# Fitting a minibinder to a STAS/SEC14 domain-containing protein

How does a small protein hold on to a helical surface that mixes greasy side chains with positive charges? Covering nonpolar groups releases water and favors association, but covering a charge is costly unless it finds a partner. Our target, a STAS/SEC14 domain-containing protein from Noviherbaspirillum autotrophicum, poses this problem with a site where aliphatic and aromatic residues lie alongside arginines.

Target sequence: MLNHCSDTSGKLTDEIQLVNHPSFDLSFVEHGNYVRIQWKGRQTLSTIQEGCKHLHKLLLEYEADKVLNDGRYVVGSWATSVPWIVYRFLPLARRAGMRMAAHVLAHERHSKLSAHAVRLVTDFCEWNIELFQTIDTAEAWLTRQSCGKSS

Starting binder: MPMTKEEIREELKEDIRIIIEVLKRTIRYLKNNDVGNLTPEQKRRNIEKLRKAIRILEEILRQ

Structure prediction before any mutation:
Amino acid sequence: MLNHCSDTSGKLTDEIQLVNHPSFDLSFVEHGNYVRIQWKGRQTLSTIQEGCKHLHKLLLEYEADKVLNDGRYVVGSWATSVPWIVYRFLPLARRAGMRMAAHVLAHERHSKLSAHAVRLVTDFCEWNIELFQTIDTAEAWLTRQSCGKSS
Amino acid sequence: MPMTKEEIREELKEDIRIIIEVLKRTIRYLKNNDVGNLTPEQKRRNIEKLRKAIRILEEILRQ
């Protein structure tokens, strides 16, 4: 009876836009209790670090434990940033309370390959990070634990 | 138009080379930086696994 359609057209108002930046936007999605970061265009270590700094602050501010890392519109490789992401940022995010991260793959080949490199390296570090082709499947994965109620 | 089998093979080899470079860079990062809460033993284990992955990928490139 209760409609699971968490994203009826009216539910888009549950997303609070918090940061607008040339290289990324961040928002908080209330119904799923997760932070969303959408990356835009070519990324460098500098822009990745800047976006991650904002993400870390929002994890703390909202006491959020889930991240939707939307990489669909990233171009070019960011693979040189992988060691910093895995060994410096992810430990900070875990300490801030992050338990799950869904990465939505870029359409562009080199950016997609960079995400696979992250996934490979994180297997050695036991992180709960999964790759997805679409936003819908990523959101379903992030919120499936909350579907225990009859909604 | 469609890629030839040789073009697909060369693209896959280039992808593998990129991954190897990431793994090598990751090893250098671990050797040169204090990394969070990793114990010395955990660091050695991570480096060992990364080196093994590199050897496997290099063998694939030779084929």

Every structure and outcome here is a computed prediction, and none has been tested in the laboratory.

The binder has 63 residues and meets the target with two helices and the loop between them. Each candidate carries one or more swaps and is compared with the reference, the best design so far. Swapped residues always belong to the binder, and the residues they touch belong to the target.

## Candidate 1: I18L

Ile18, in the first helix, only grazes the target's His110 and Leu113. What happens to predicted binding with I18L is that it stays put. Leu18 does rest against Leu113, but moving the side chain's branch point apparently adds too little to matter. The starting design remains the reference.

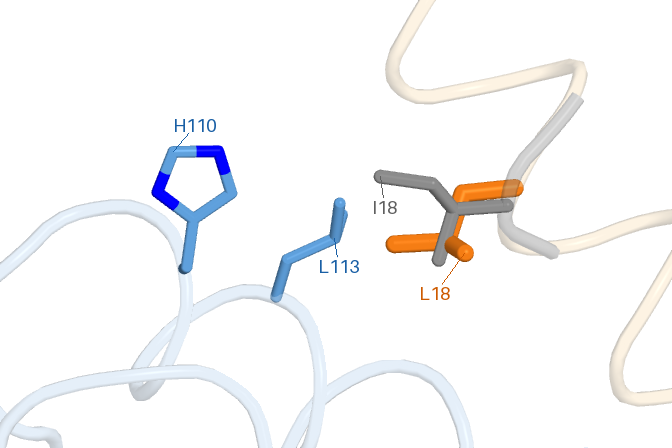
I18L beside the target's His110 and Leu113, with the old side chain gray, the new one orange and target residues blue. Only one of the repeated predictions is pictured each time, with dashes for its possible hydrogen bonds; the text counts only contacts that most of the models share.

## Candidate 2: V35L

Val35, in the loop, lies against the target's Tyr87. The short version for V35L: likely better binding. Leu35 reaches both Tyr87 and Arg88, and the binder's Asn46 now leans on Tyr87 too. The extra carbon probably lets the loop cover more of the ring and the arginine's hydrocarbon stem. This becomes the reference.

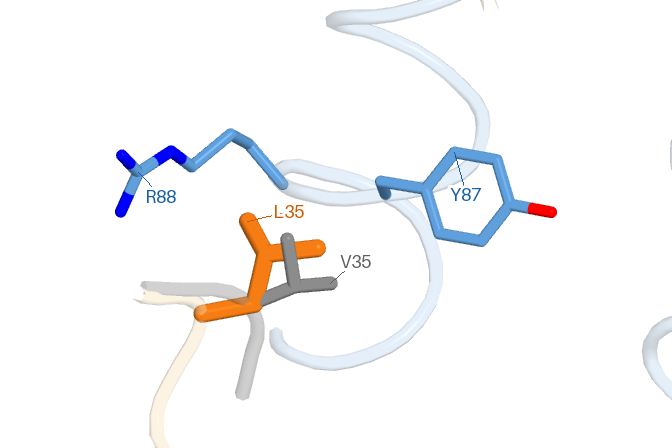
V35L with the target's Tyr87 and Arg88.

## Candidate 3: V22T+D34N+L35H

Val22, in the first helix, sits against the target's Ala79, Val82 and Ala117. In the loop, Asp34 brushes Arg88, while Leu35 covers Tyr87 and Arg88. Against the reference, this candidate is predicted to be weaker.

Thr22 keeps the same neighbors but brings a hydroxyl into a nonpolar patch. Asn34 has no lasting contact, His35 loses Tyr87, and the binder's Tyr29 loses a hydrogen bond to Arg88. Any of these could contribute.

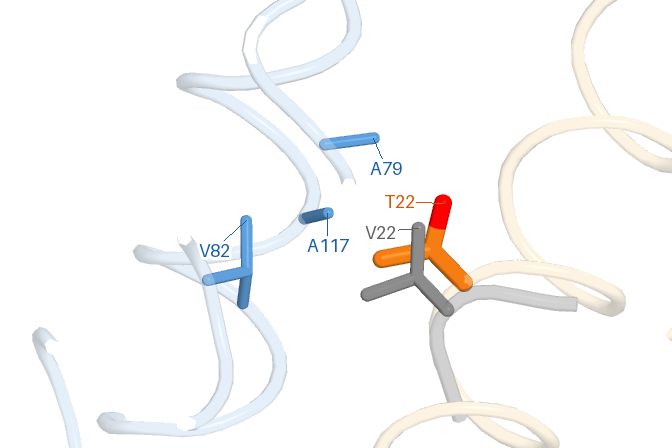
V22T with the target's Ala79, Val82 and Ala117.

## Candidate 4: D15M+L23V

In the first helix, Asp15 forms a salt bridge with the target's Arg109 and touches Leu113, while Leu23 meets Leu120. With these swaps, predicted binding goes down. No reliable bound arrangement emerges, so we can only reason from chemistry: methionine cannot pair with a charge, and valine has less reach than leucine.

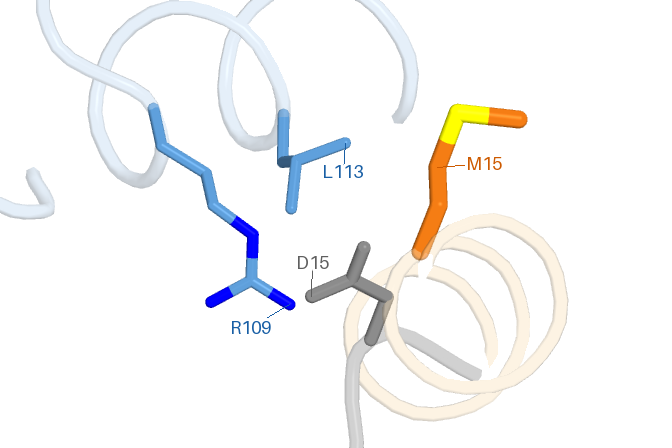
D15M with the target's Arg109 and Leu113.

## Candidate 5: L30E

Leu30, late in the first helix, rests on the target's Tyr87. The short version for L30E: likely much worse binding. The binder's placement becomes uncertain. A plausible cause is that a carboxylate must give up water to sit against the ring, and gets little in return.

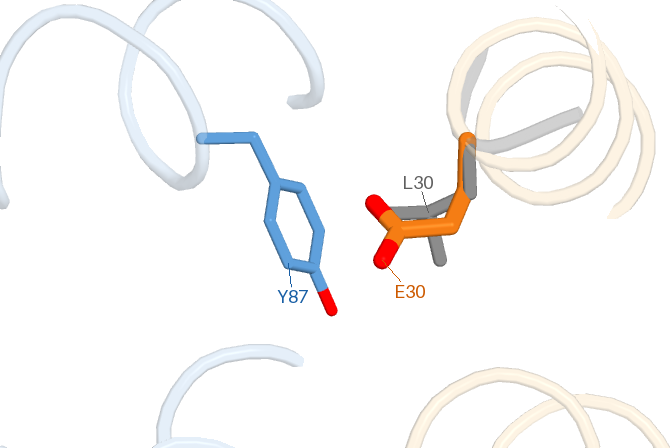
L30E, overlaid on the reference's pose, with the target's Tyr87.

## Candidate 6: E11Y+Y29S

Glu11, in the first helix, lies along the target's Arg109, making a salt bridge and a backbone hydrogen bond. Tyr29 covers Pro83, Tyr87 and Arg88, and hydrogen-bonds to that arginine. E11Y+Y29S versus the reference: far weaker in the prediction. There is no trustworthy complex to inspect. A charge disappears at one end of the helix and a ring at the other, and we cannot separate their costs.

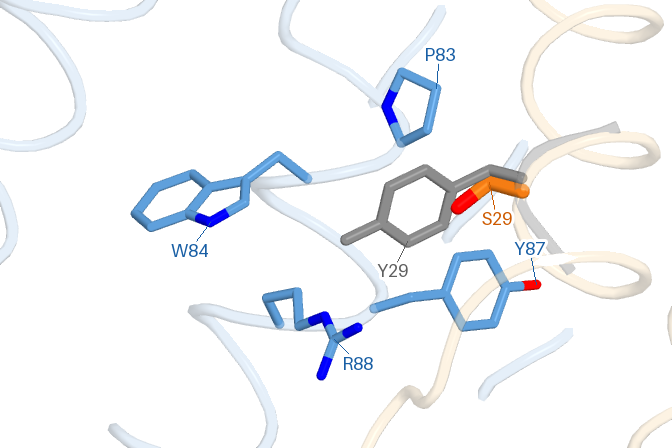
Y29S, overlaid on the reference's pose, with the target's Pro83, Trp84, Tyr87 and Arg88.

## Candidate 7: Y29E

Here Tyr29 changes alone, from its seat on the target's Pro83, Tyr87 and Arg88. What happens to computed binding is that it drops, and the pose is again unresolved. Glutamate could in principle pair with Arg88, but that seems a poor exchange for a ring's broad nonpolar face.

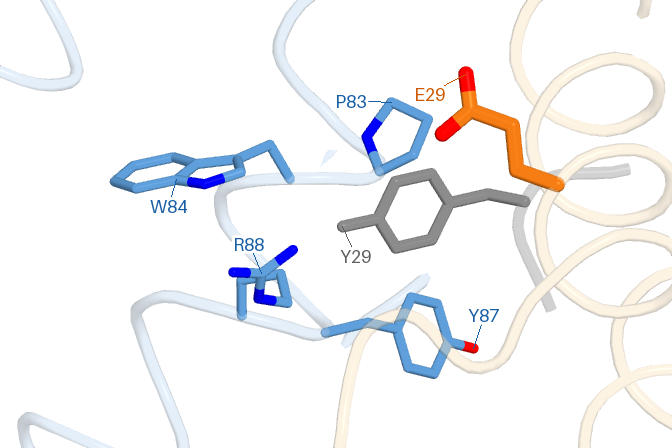
Y29E with the target's Pro83, Trp84, Tyr87 and Arg88.

## Candidate 8: I18L+N37W

Ile18 skims the target's His110 and Leu113, and Asn37, in the loop, touches Pro91. In short: likely better binding.

Leu18 settles on Leu113. Trp37 lies against Tyr87 and Pro91 and hydrogen-bonds to the Tyr87 backbone. Since I18L alone made little difference earlier, tryptophan is the likelier contributor, though it is never tested alone. Both swaps enter the reference.

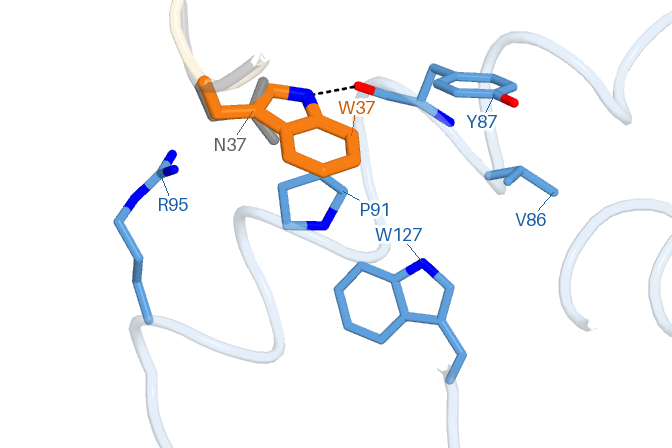
N37W with the target's Val86, Tyr87, Pro91, Arg95 and Trp127.

## Candidate 9: K5P+Y29F+W37H

Lys5, early in the first helix, has no regular partner. Tyr29 covers the target's Pro83, Tyr87 and Arg88, with its hydrogen bond to Arg88, and Trp37 holds Tyr87 and Pro91. Compared with the reference, this trio is modelled as stronger.

Pro5 stays off the interface, and His37 keeps only Pro91. Phe29 gives up the hydrogen bond but adds Trp84, while the binder's Thr26 gains Pro83. Closer nonpolar packing may outweigh the lost hydrogen bonds, although no single swap can take the credit. All three are carried forward.

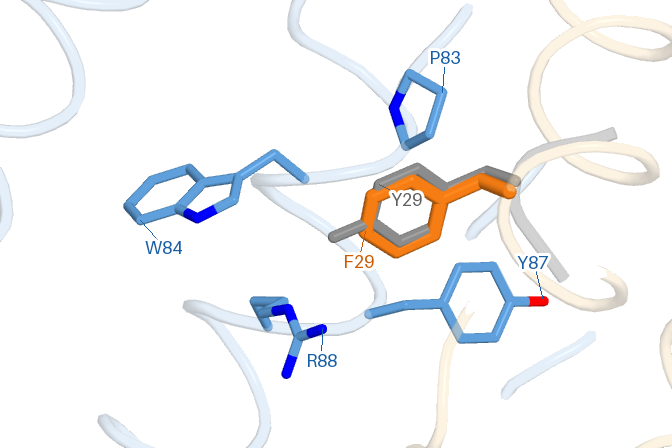
Y29F with the target's Pro83, Trp84, Tyr87 and Arg88.

## Candidate 10: E11Q+F29H

Glu11 pairs with the target's Arg109, and Phe29 spans Pro83, Trp84, Tyr87 and Arg88. With E11Q+F29H, expected binding falls steeply. Gln11 still touches Arg109 but cannot form the salt bridge, and His29 retains only Pro83. Both swaps roughly preserve shape, which suggests that charge, ring hydrophobicity or both matter here.

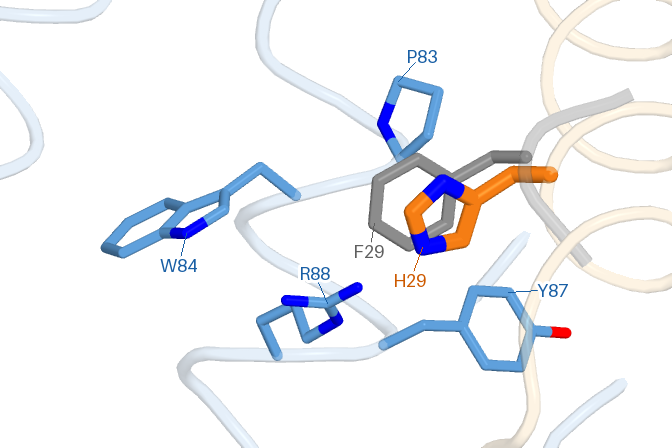
F29H with the target's Pro83, Trp84, Tyr87 and Arg88.

## Candidate 11: L12D+D15E+L30V

Leu12, in the first helix, makes no steady contact. Asp15 engages the target's Arg109 and Leu113, and Leu30 meets Tyr87. The short version: probably worse binding.

Asp12 is also unengaged, Glu15 keeps the salt bridge, and Val30 still touches Tyr87, though the binder's Glu11 stops packing against Arg109. The contacts explain little here. Aspartate and valine both favor helices less than leucine does, which may play a part.

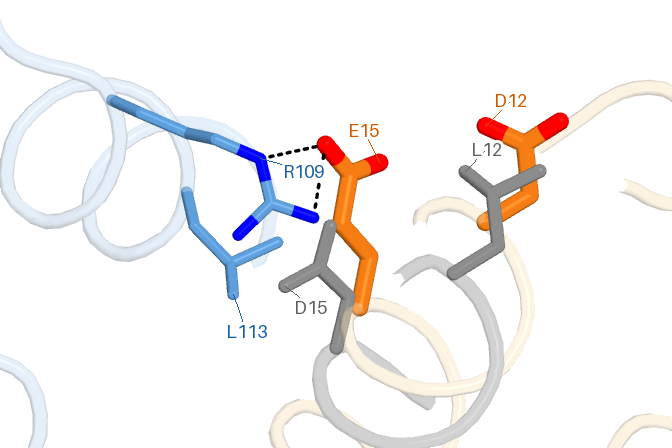
D15E and L12D with the target's Arg109 and Leu113.

## Candidate 12: D15M+L35F

Asp15 bridges to the target's Arg109 and touches Leu113, while Leu35 lies across Tyr87 and Arg88. D15M+L35F versus the reference: predicted weaker. Met15 keeps Leu113 without the salt bridge, and the binder's Ile19 slips off Leu113. Phe35 finds no partners beyond leucine's. The missing charge pair is a reasonable suspect, though it is not isolated.

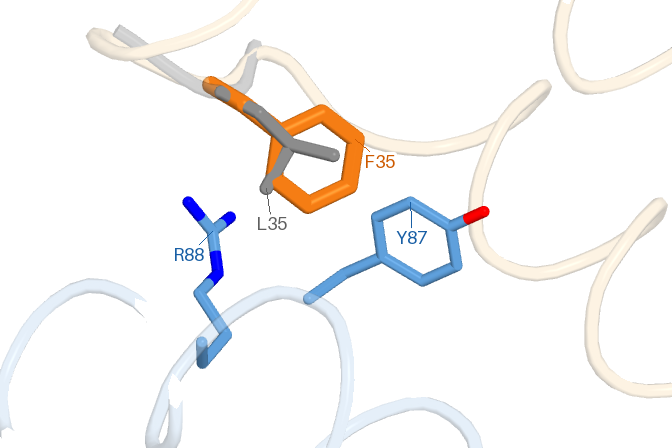
L35F with the target's Tyr87 and Arg88.

## Candidate 13: I19F+H37Y

Ile19, in the first helix, touches the target's Leu113, and His37 touches Pro91. What happens to predicted binding with this pair is that it goes up.

Phe19 trades Leu113 for His116, Ala117 and Leu120, so its ring covers a wider stretch of the target helix. Tyr37 keeps Pro91 and restores the hydrogen bond to the Tyr87 backbone. Either or both may help, and the pair joins the reference.

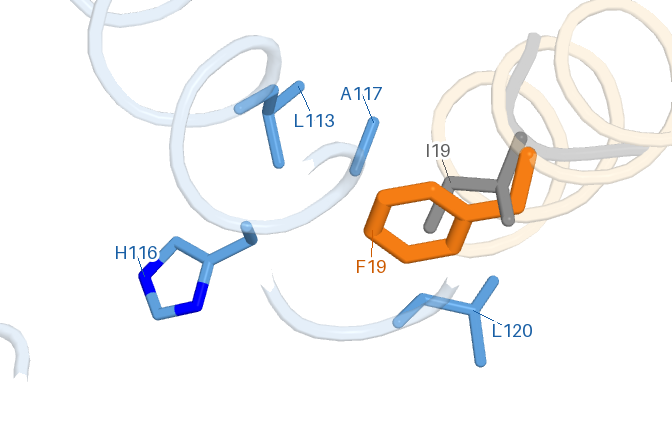
I19F with the target's Leu113, His116, Ala117 and Leu120.

## Candidate 14: L18V+L30M+L38Q

Leu18 rests on the target's Leu113, while Leu30 and the loop's Leu38 both contact Tyr87. In brief: likely far worse binding. No dependable pose is found. Shortening one leucine, making another more flexible and turning the third polar may loosen the nonpolar fit in several places at once.

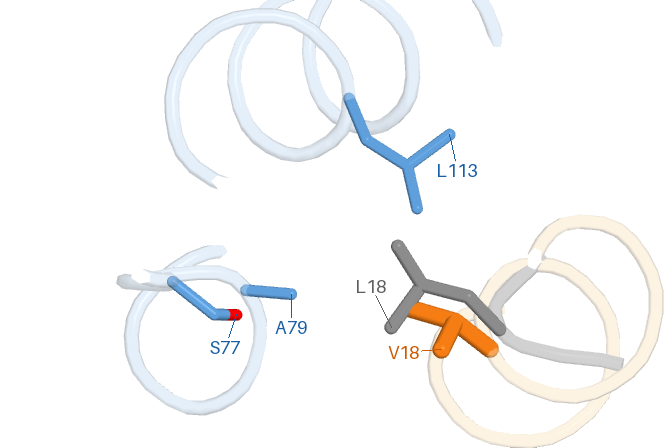
L18V with the target's Ser77, Ala79 and Leu113.

## Candidate 15: L18F+R25Q+L30Y

Along the first helix, Leu18 meets the target's Leu113, Arg25 meets Thr80, and Leu30 meets Tyr87. Set against the reference, this candidate is computed to be much weaker.

Phe18 adds Ala79 and Ser114, Tyr30 hydrogen-bonds to Tyr87, and the binder's Phe19 picks up Leu113. However, Gln25 only skims the surface, the binder's Thr26 loses Pro83, its Leu38 leaves Tyr87, and its Asn46 loses a hydrogen bond to that tyrosine. The larger rings may win local contacts by displacing their neighbors.

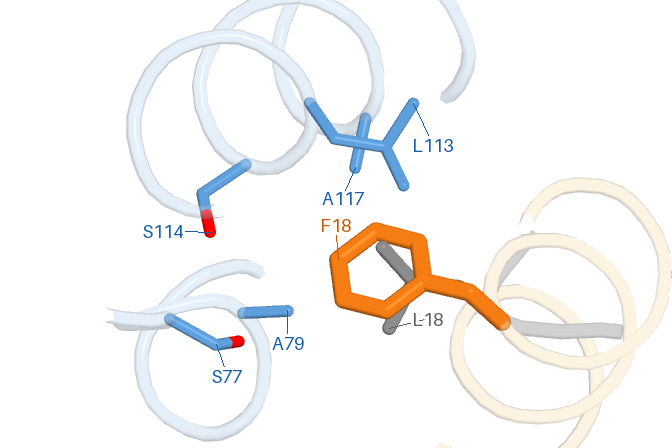
L18F with the target's Ser77, Ala79, Leu113, Ser114 and Ala117.

## Candidate 16: E11R+F19S+N33F

Glu11 pairs with the target's Arg109, Phe19 covers His116, Ala117 and Leu120, and the loop's Asn33 hydrogen-bonds to Arg88. With these swaps, modelled binding declines. Arg11 still touches Arg109, with a backbone hydrogen bond, but sets positive charge beside positive charge. Ser19 hardly reaches Leu120, and Phe33 finds no stable partner. Each is a plausible cost.

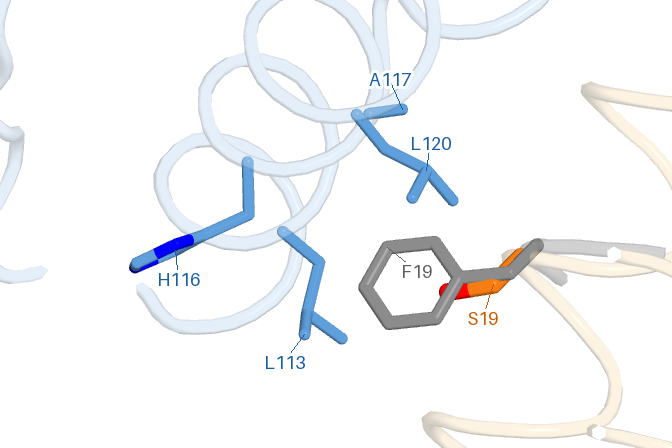
F19S with the target's Leu113, His116, Ala117 and Leu120.

## Candidate 17: T26W

Thr26, on the first helix, sits against the target's Pro83 and Tyr87. The short version for T26W: likely much poorer binding. The binder has no well-defined position on the target. Threonine already reaches the surface here, so the bulky indole probably has nowhere to go without pushing the helices apart.

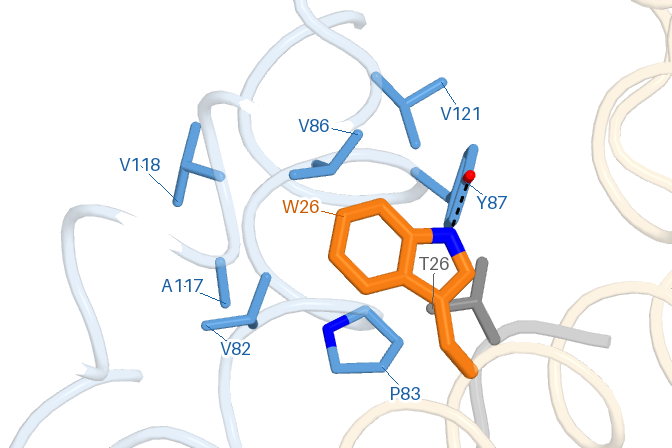
T26W with the target's Val82, Pro83, Val86, Tyr87, Ala117, Val118 and Val121.

## Candidate 18: F19T+K49F

Phe19 spreads over the target's His116, Ala117 and Leu120, and Lys49, in the second helix, lies on Phe124. F19T+K49F versus the reference: expected to be weaker.

Thr19 just grazes Leu113 and Leu120. Phe49 keeps Phe124, while the binder's Arg25 gains Pro83 and its Asn46 gains Phe124. As with serine, a small side chain at 19 leaves its patch mostly uncovered, and the gains elsewhere seem not to compensate.

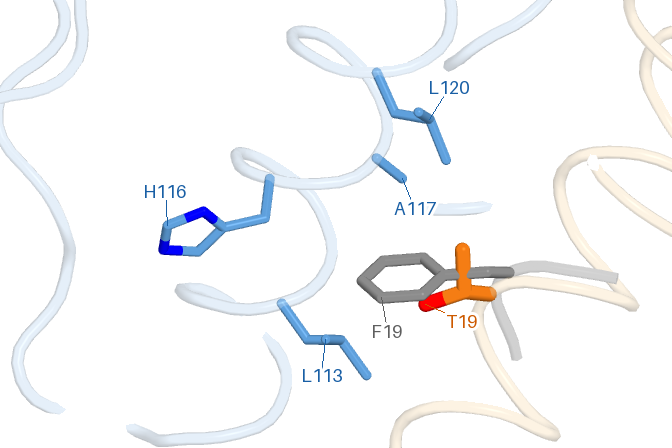
F19T with the target's Leu113, His116, Ala117 and Leu120.

## Candidate 19: D15W

Asp15 has its salt bridge to the target's Arg109 and its contact with Leu113. What happens to predicted binding with D15W is that it falls sharply. Trp15 keeps only Leu113. This single swap, like the candidates with methionine here, suggests that nonpolar bulk cannot replace the charge pair, though tryptophan's size may add its own penalty.

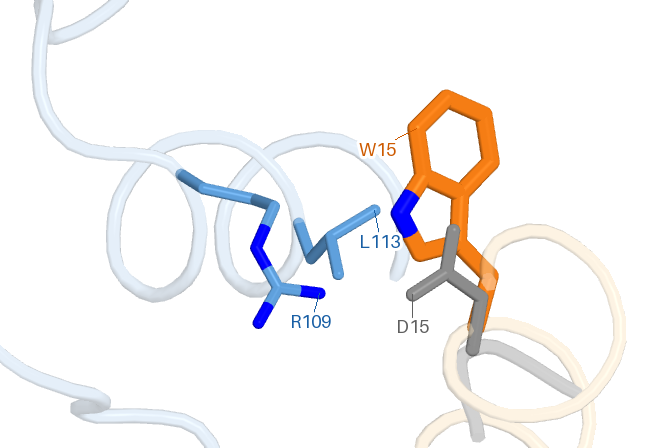
D15W with the target's Arg109 and Leu113.

## The resulting design

The best design overall is candidate 13, which differs from the start by K5P+I18L+I19F+Y29F+V35L+N37Y. It is predicted to bind far better than the starting binder, and its interface is modelled with confidence.

Final binder: MPMTPEEIREELKEDIRLFIEVLKRTIRFLKNNDLGYLTPEQKRRNIEKLRKAIRILEEILRQ

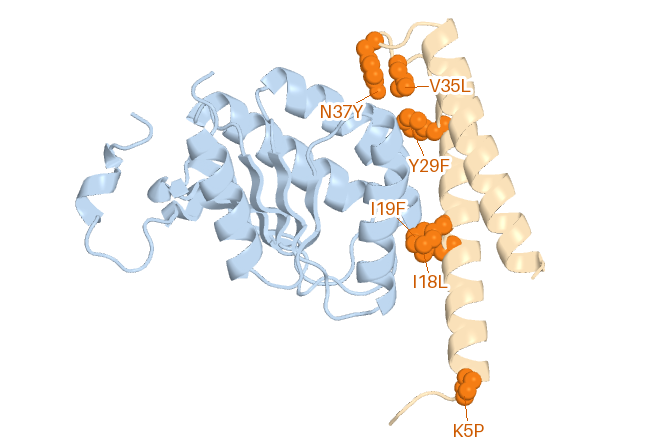
The whole final complex, with the target pale blue, the binder pale orange and side chains that differ from the start as orange spheres.

## What this target wants from a binder

The predictions favor a close nonpolar fit around the target's Tyr87. The binder's Thr26, Phe29, Leu30, Leu35 and Leu38 surround it, while Asn46 hydrogen-bonds to it and Tyr37 to its backbone. Position 26 appears to need a compact side chain, 29 a hydrophobic ring, and 30 and 35 leucine. Position 37 accepts several rings, though none is tested alone.

Along the first helix, the favored design sets Leu18 on the target's Leu113, Phe19 across His116, Ala117 and Leu120, Val22 on Val82 and Ala117, and Leu23 on Leu120. From the second helix, Lys49 and Leu50 meet the target's Phe124.

At the target's Arg109, the predictions favor acidic partners, Glu11 and Asp15. Every candidate that removes either charge fares worse, although only D15W does so without other swaps.

The single swaps argue most clearly against glutamate at 29 or 30 and tryptophan at 15 or 26. Combined swaps also caution against small polar residues at 19 and a positive charge at 11.